Tuning a minibinder against a DUF6314 family protein

Our target is a DUF6314 family protein from Devosia sp.: MASTDRDVQAGDLRGLVGDWSFRRSVTGGSIMTGQATFGRVGDNCLNYAETGTLTLADGKDYAFERRYIYELRGGGFRVMFDEKPPRLFQDVDLDLSGGALIGGGFHNCAPDVYASTYRFDLPVGFRIAHDVSGPRKAYGIVTDYARR

We start from this 74-residue minibinder: MELIGSELEVEKLEDGSYLLTQTREFRDEDDPDDIEESEAELKVTRLDDDDDDDESVLKDAKEIFRANAAAYVD

Backbone model:
């Protein structure tokens, strides 16, 4: 018997709305800490904004800000770069596994490839991990979010 | 799509922050006259007193983009 009433709905991700703290670690030693906010701007559209401090491997500090657009849908979501014009980063299918929403995304930006894992333990927290590989680079980015 | 050009620029803004811009050009392999462009922008502020100038920030720019823009192409 198919479990169609257990499918992930766009509404399952509306719990992202609100304020989060985060810590991001980049292979090579850069670390970011800061605050992020998802704001609802449509039925299935969230604006994401983050600010905080980036500490480079050599110890230099920068304040930063960054924005993305999340488009929610049945079965998952799309993350868009807030560029001109806006550009798709990943289209992610999510499954419910052990009470968590888990999925992966793939972005081929030749010559580089981004392979990512998303885990949402809503309403408490979530994690995004990117593995980036290409001819001149190989590194990982892991960001852990906690509800403020 | 094939990456055919990439340019990274740094501009110090009037509020003392820096705007980092990467412009990329892509060509469709099936239609070589079809050139697409994209632009990624980041705004950062140097927090230390040392190396607070365009040239120093440009040297840091790849590391800054990697930490802030997961799909950023070097």
């Amino acid at each position: 018997m198919a479990s169609t009433d257990r499918d992930v709905q766009a509404g399952d991700l509306r719990g992202l709305v609100g304020d989060w703290s985060f810590r991001r670690s980049v292979t090579g030693g850069s670390i970011m800490t800061g605050q992020a906010t998802f704001g609802r701007v449509g039925d299935n559209c969230l604006n994401y904004a983050e600010t905080g401090t980036l500490t480079l491997a050599d110890g230099k500090d920068y304040a930063f800000e960054r924005r993305y657009i999340y488009e929610l849908r049945g079965g998952g979501f799309r993350v868009m770069f807030d560029e001109k014009p806006p550009r798709l980063f990943q289209d992610v299918d999510l499954d419910l596994s052990g009470g968590a929403l888990i999925g992966g995304g793939f972005h081929n930006c030749a010559p580089d490839v981004y392979a990512s894992t998303y885990r949402f333990d809503l309403p408490v927290g979530f994690r995004i991990a990117h593995d980036v590989s290409g001819p001149r680079k190989a590194y990982g980015i892991v960001t852990d979010y906690a509800r403020r | 799509m094939e990456l055919i050009g990439s340019e990274l620029e740094v501009e110090k803004l009037e509020d003392g922050s820096y705007l980092l811009t990467q412009t990329r050009e892509f060509r469709d392999e099936d239609d070589p006259d079809d050139i697409e462009e994209s632009e990624a922008e980041l705004k950062v502020t140097r927090l230390d007193d040392d190396d607070d100038d365009d040239e120093s920030v440009l040297k840091d720019a790849k590391e800054i983009f990697r930490a802030n823009a997961a799909a950023y192409v070097d």

The site is mostly β-strand. The binder's third strand pairs with the target's edge at Asp61 and Ala63, its helix lies over target Leu54, Leu56 and Tyr62, and its tail reaches target Tyr114 and Lys137. Every structure here is computed, and every verdict on binding is a prediction from the modelled interface, not a measurement. We compare each mutant with the incumbent, the best design so far.

1. We begin with A40S, T45I and R46V. Binder Ala40 grazes target Glu83, Thr45 pairs with target Ala63, and Arg46 touches target Lys60, Asp61 and Tyr62. The mutant is likely neutral for binding. Ile45 preserves the pairing, which uses only backbone atoms, while Val46 retains just Tyr62.

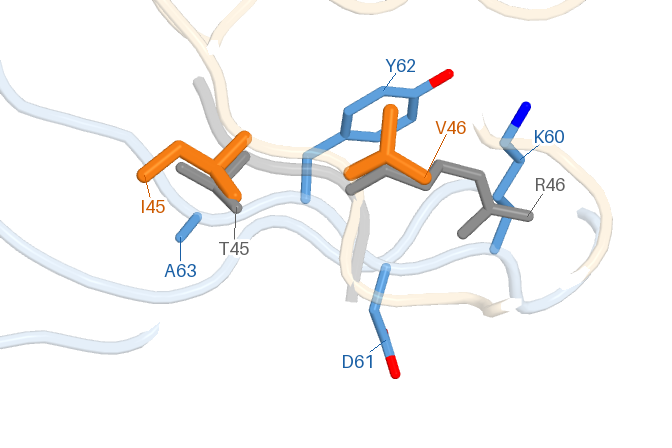
R46V and T45I beside target Lys60 to Ala63, with old side chains gray, new ones orange and target residues blue. Throughout, dashed lines are the polar contacts of just the one model drawn; some don't hold up in repeat predictions, and the text doesn't count them.

2. Next come F26L and N68F. Binder Phe26 brushes target Ala110, while Asn68 touches target Met32 and hydrogen-bonds through its backbone to target Tyr68. The prediction is better binding, so this becomes the incumbent. Phe68 lies against target Met32, Phe64 and Arg66. Leu26 stays peripheral, so the ring covering that greasy patch is the likelier cause.

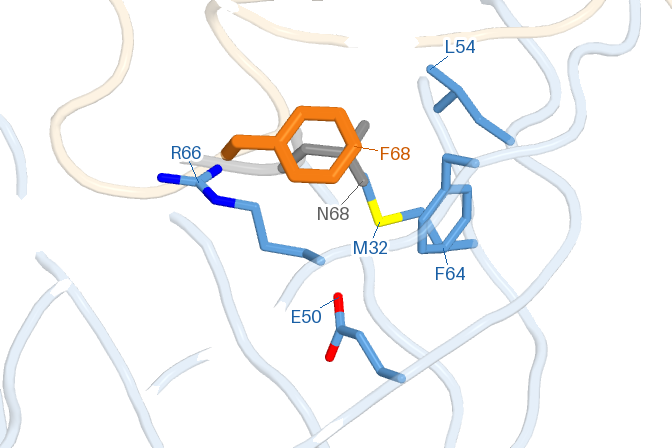
N68F with target Met32, Phe64 and Arg66.

3. Now take A69F and D74Y. Binder Ala69 rests on target His130, and Asp74 skims target Asp112, Arg136 and Lys137. Predicted affinity hardly moves. Phe69 adds target Tyr68 and Phe89, while Tyr74 makes only glancing contact. The extra packing brings no evident reward.

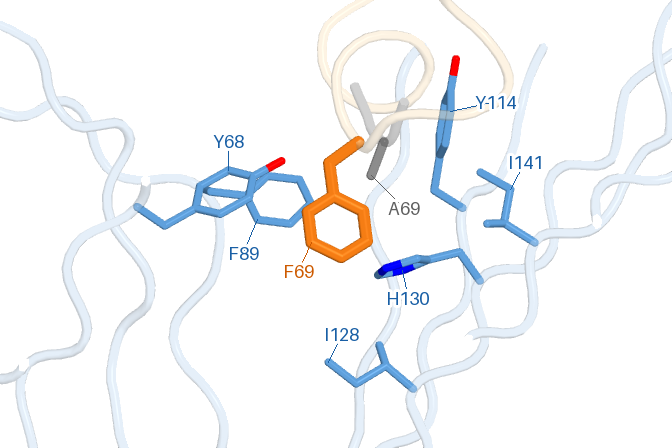
A69F with target Tyr68, Phe89 and His130.

4. Consider D54V, A69P and A71M. Binder Asp54 has no steady partner, Ala69 meets target His130, and Ala71 grazes target Arg66. This mutant is expected to bind more tightly and takes over as incumbent. Pro69 contacts target His130 and Ile141, Met71 settles against target Arg66, and Val54 remains unengaged. Proline may also stiffen the tail, though we cannot divide the credit.

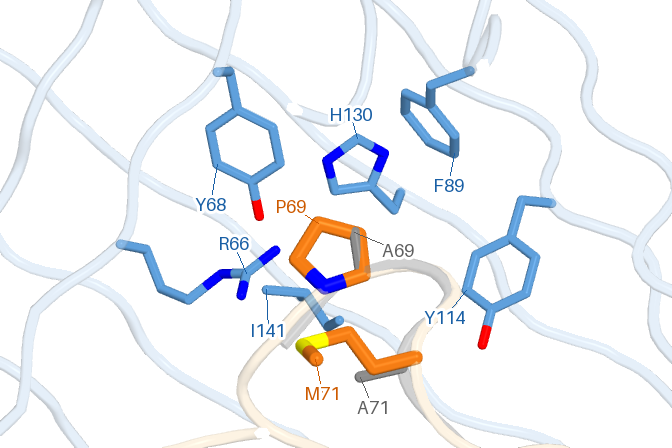
A69P and A71M with target Arg66, His130 and Ile141.

5. We turn to M1F, D60E and R66D. Binder Met1 brushes target Ala110, Asp60 salt-bridges target Lys60 and hydrogen-bonds to target Tyr62, and the binder's Arg66 leans on target Tyr139. The computed outcome is a loss. Glu60 gives up the salt bridge, although Asp66 gains one with target Lys137, and Phe1 stays marginal. The longer acid may fit its spot poorly.

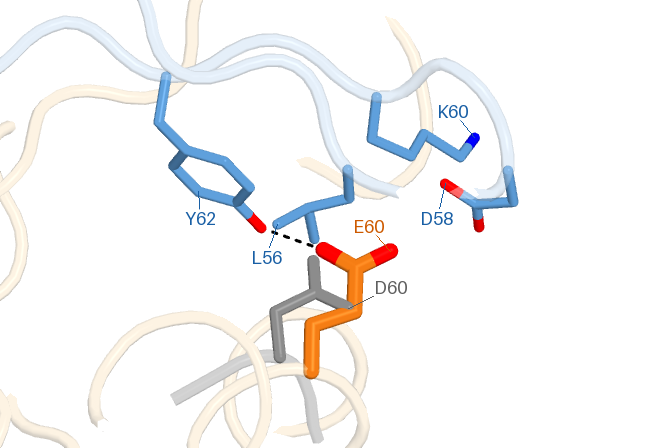
D60E with target Leu56, Asp58, Lys60 and Tyr62.

6. Here we have S38I, A40H and A70G. Binder Ser38 and Ala40 lack steady partners, while Ala70 nestles among target Phe81, Phe89 and Tyr114. In the model, these changes neither help nor hurt binding. Ile38 grazes target Arg87, and His40 hydrogen-bonds to it. Gly70 loses the packing but keeps a backbone bond to Tyr114, which perhaps matters more.

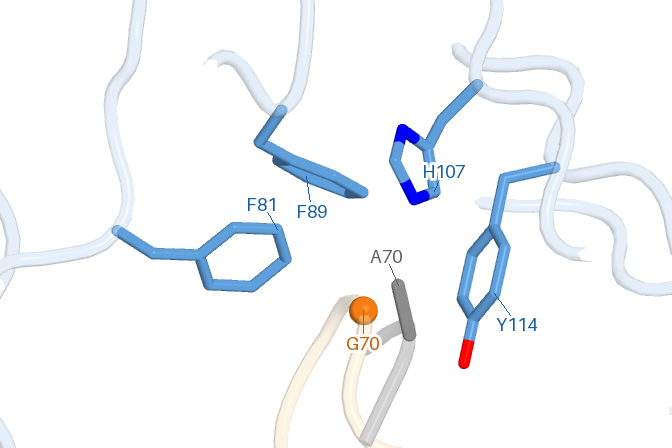
A70G with target Phe81, Phe89 and Tyr114.

7. A70G now accompanies Y72A. Binder Ala70 sits among those aromatic rings, and Tyr72 bonds through its backbone to target Lys137. The pair is likely neutral for binding. Gly70 and Ala72 both make backbone bonds to target Tyr114, and Ala72 also touches target Tyr139, suggesting that the tail can resettle without the tyrosine ring.

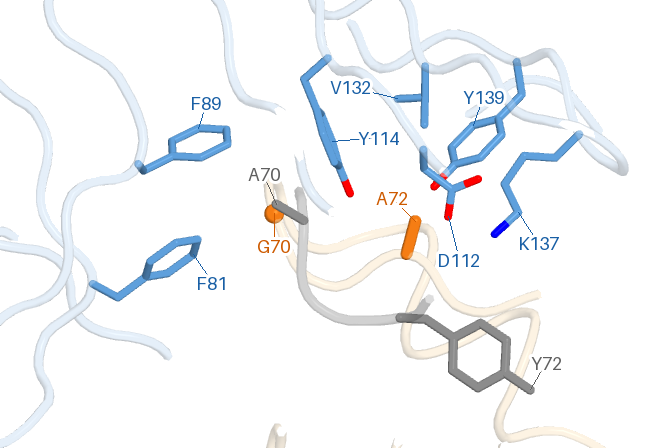
A70G and Y72A with target Tyr114, Lys137 and Tyr139.

8. Next are L42S, Y72L and V73I. Binder Leu42 skims target Glu65 and Arg66, Tyr72 holds target Lys137, and Val73 brushes target Cys109 to Asp112. The mutant is predicted to be worse than the incumbent. All the new side chains touch only lightly. The Lys137 bond goes, but the previous mutant tolerated that, so the contacts leave the cause unclear.

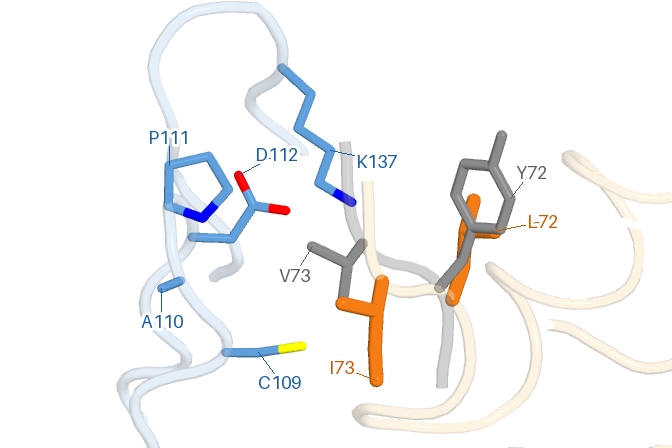
V73I and Y72L with target Cys109, Ala110 and Lys137.

9. Take R66K and F68W. Binder Arg66 lies against target Tyr139 and bonds to it through the backbone, while Phe68 covers target Met32, Phe64 and Arg66. Modelled affinity stays about level. Lys66 keeps the packing without the bond. Trp68 covers the same patch and hydrogen-bonds to target Glu50, so a larger ring apparently fits.

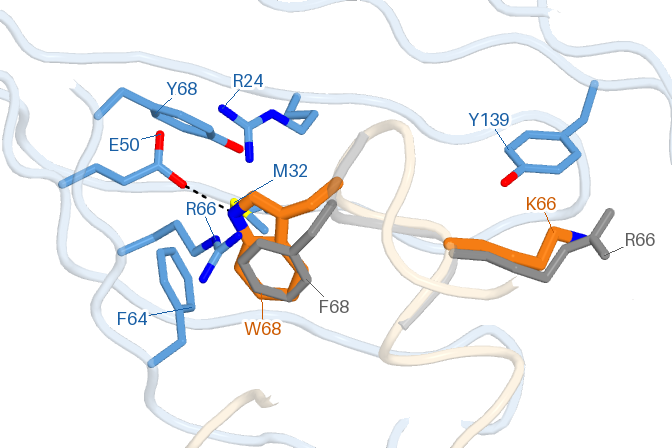
F68W and R66K with target Met32, Glu50, Phe64 and Tyr139.

10. Now we combine R66A, A70G and D74N. Binder Arg66 meets target Tyr139, Ala70 meets the aromatic cluster, and Asp74 now salt-bridges target Lys137. The mutant should bind about as tightly as the incumbent, by prediction. Ala66 still touches Tyr139, Gly70 keeps its backbone bond, and Asn74 rests on target Arg136. Neither charge seems essential.

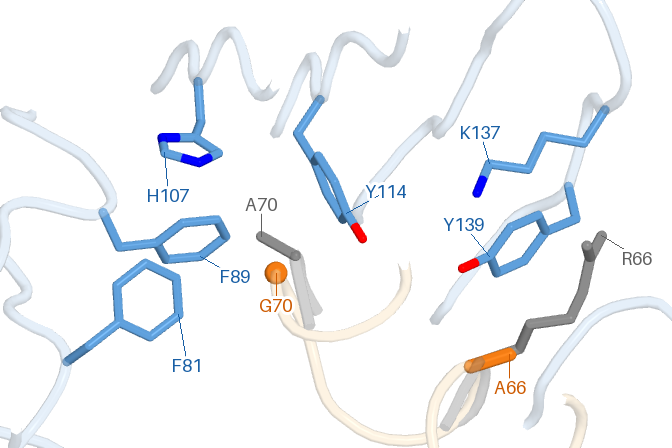
A70G and R66A with target Phe81, Phe89, Tyr114 and Tyr139.

11. Consider V44Y, R46E and F68I. Binder Val44 and Arg46 lie against target Tyr62, and Phe68 spans target Met32, Phe64 and Arg66. The computed result is a large loss. Tyr44 keeps Tyr62, Glu46 nearly disengages, and Ile68 misses Met32. Losing the ring and placing an acid near target Asp61 may both contribute.

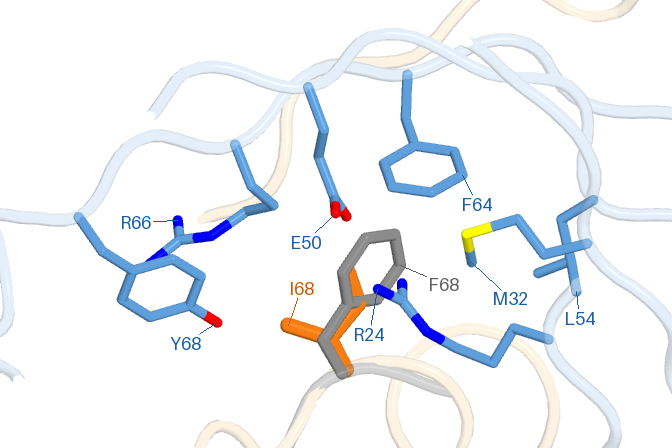
F68I with target Met32, Phe64 and Arg66.

12. We move to R46D and A70Y. Binder Arg46 touches target Lys60 and Tyr62 and bonds to target Asp61's backbone, while Ala70 occupies the aromatic cluster. The changes are predicted to hurt binding. Asp46 retains only Tyr62, whereas Tyr70 adds target His107 and hydrogen bonds to target Gln90 and Ser116. The acid or crowding by the ring could outweigh those additions.

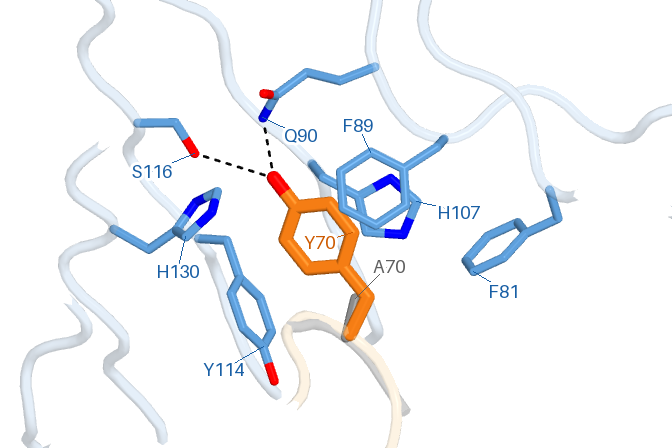
A70Y with target Phe89, Gln90, His107 and Ser116.

13. Here A70G and D74N appear alone. Binder Ala70 contacts the target's aromatic cluster, and Asp74 contacts target Asp112, Arg136 and Lys137. The effect on binding is likely neutral. Gly70 holds target Tyr114 by its backbone, and Asn74 merely grazes Lys137. Mutant 10 differs only by R66A and fares similarly, so that arginine appears dispensable.

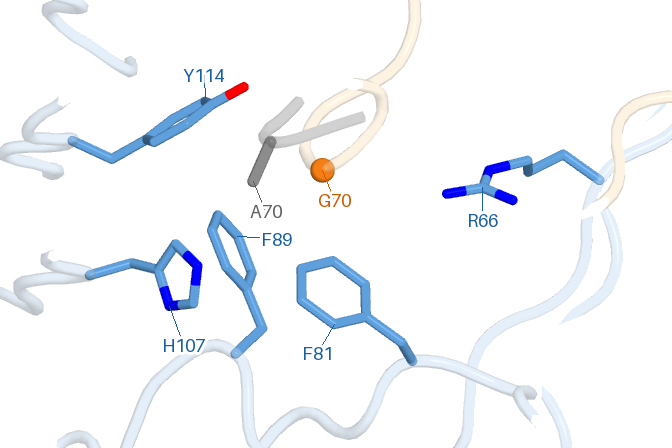
A70G with target Phe81, Phe89 and Tyr114.

14. Next come L3A, D60N and P69R. Binder Leu3 brushes target Pro111, Asp60 bonds to target Lys60 and Tyr62, and Pro69 rests on target His130 and Ile141. The prediction is far worse than for the incumbent. Ala3 stays peripheral, Asn60 keeps only target Leu56, and Arg69 meets target Phe89 and His130. Lost polar bonds and a charge in an aromatic hollow are both plausible causes.

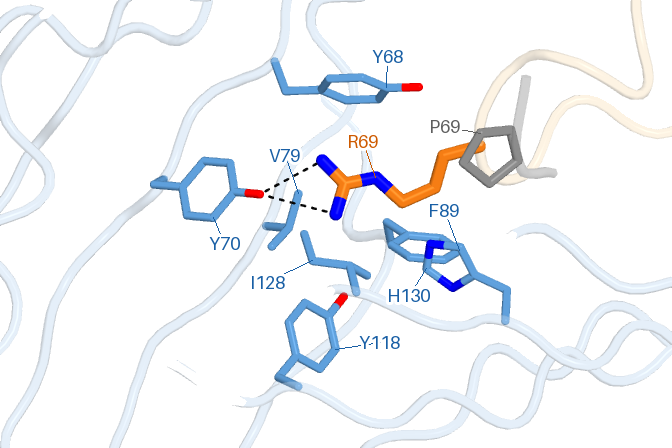
P69R with target Tyr68, Phe89 and His130.

15. Now P69M and M71P swap two neighbors. Binder Pro69 touches target His130 and Ile141, and Met71 touches target Arg66. Predicted affinity falls. Met69 adds target Phe89, Tyr114 and Val132, while Pro71 leaves Arg66 for target Phe81 and Tyr114. Moving the proline may distort the tail despite the added contacts.

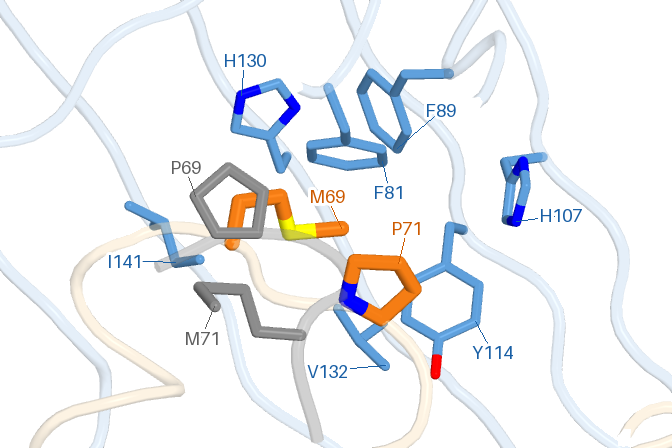
P69M and M71P with target Phe81, Phe89, Tyr114 and His130.

16. Take R46Y and F68Y. Binder Arg46 meets target Lys60, Asp61 and Tyr62, and Phe68 covers the patch around target Met32. This mutant is expected to bind less tightly. Both tyrosines preserve the packing, but Tyr46 lacks the Asp61 bond. Mutant 1 tolerated losing that bond, so bulk at 46 or an unpartnered hydroxyl at 68 may be responsible.

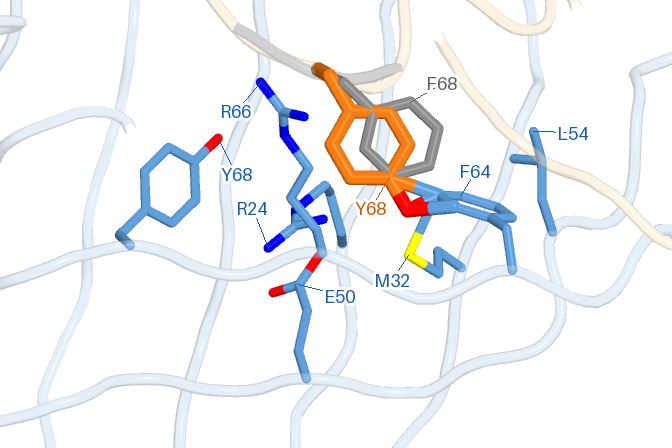
F68Y with target Met32, Phe64 and Arg66.

17. We combine A70G, Y72A and V73P. Binder Ala70 sits by target Tyr114, Tyr72 bonds to target Lys137, and Val73 skims target Cys109 to Asp112. The computed outcome is a wash. Gly70 and Ala72 bond to Tyr114, and Pro73's backbone takes over Lys137, again suggesting an adaptable tail.

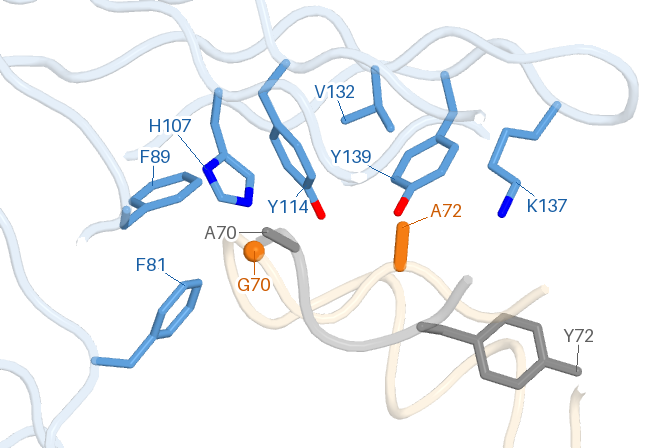
A70G and Y72A with target Tyr114 and Lys137.

18. Consider I64Q, R66A and F68T. Binder Ile64 lies across target Leu54, Leu56 and Tyr62, Arg66 meets target Tyr139, and Phe68 covers target Met32, Phe64 and Arg66. The changes are predicted to hurt binding greatly. Gln64 loses Leu54 and Tyr62 while bonding to target Ala57's backbone, and Thr68 keeps only target Arg66. R66A was tolerated earlier, so the lost hydrophobic cover probably explains it.

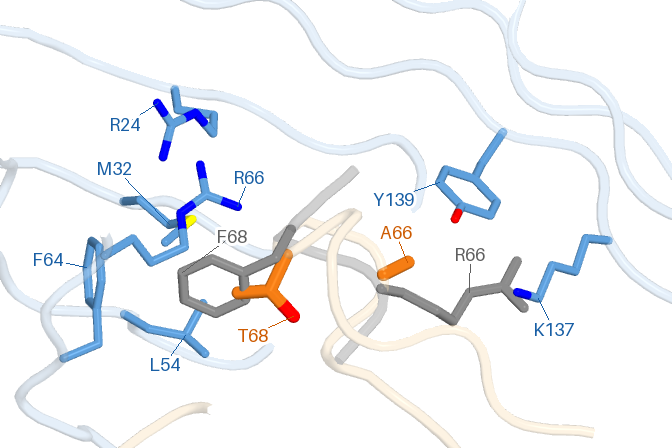
F68T and R66A with target Met32, Phe64, Arg66 and Tyr139.

The best design is mutant 4, which carries F26L, D54V, N68F, A69P and A71M and is predicted to bind far better than the start: MELIGSELEVEKLEDGSYLLTQTRELRDEDDPDDIEESEAELKVTRLDDDDDDVESVLKDAKEIFRAFPAMYVD

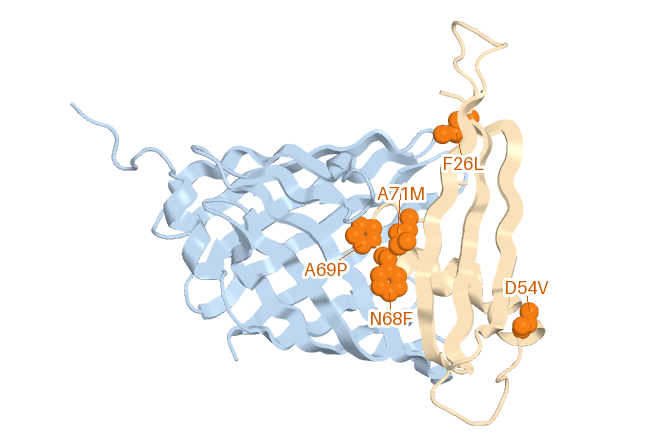
The final complex, with the target pale blue, the binder pale orange and the side chains that differ from the start as orange spheres.

So what does this target want? The predictions favor backbone pairing from binder positions 45 and 47 to target Ala63 and Asp61, an aspartate at binder 60 for target Lys60 and Tyr62, and a hydrophobic residue such as isoleucine at 64 over target Leu54 and Leu56. They favor phenylalanine or tryptophan at binder 68 across target Met32 and Phe64, followed by proline at 69, a small residue at 70 bonding to target Tyr114, and methionine at 71. Binder positions 66 and 72 to 74 tolerate several alternatives.

They disfavor acids or tyrosine at binder 46, replacing the aspartate at 60, small or branched residues at 68, arginine at 69, and shifting the proline to 71. These changes all came in combinations, so each position's share remains an inference, and extra contacts alone do not reliably improve the prediction.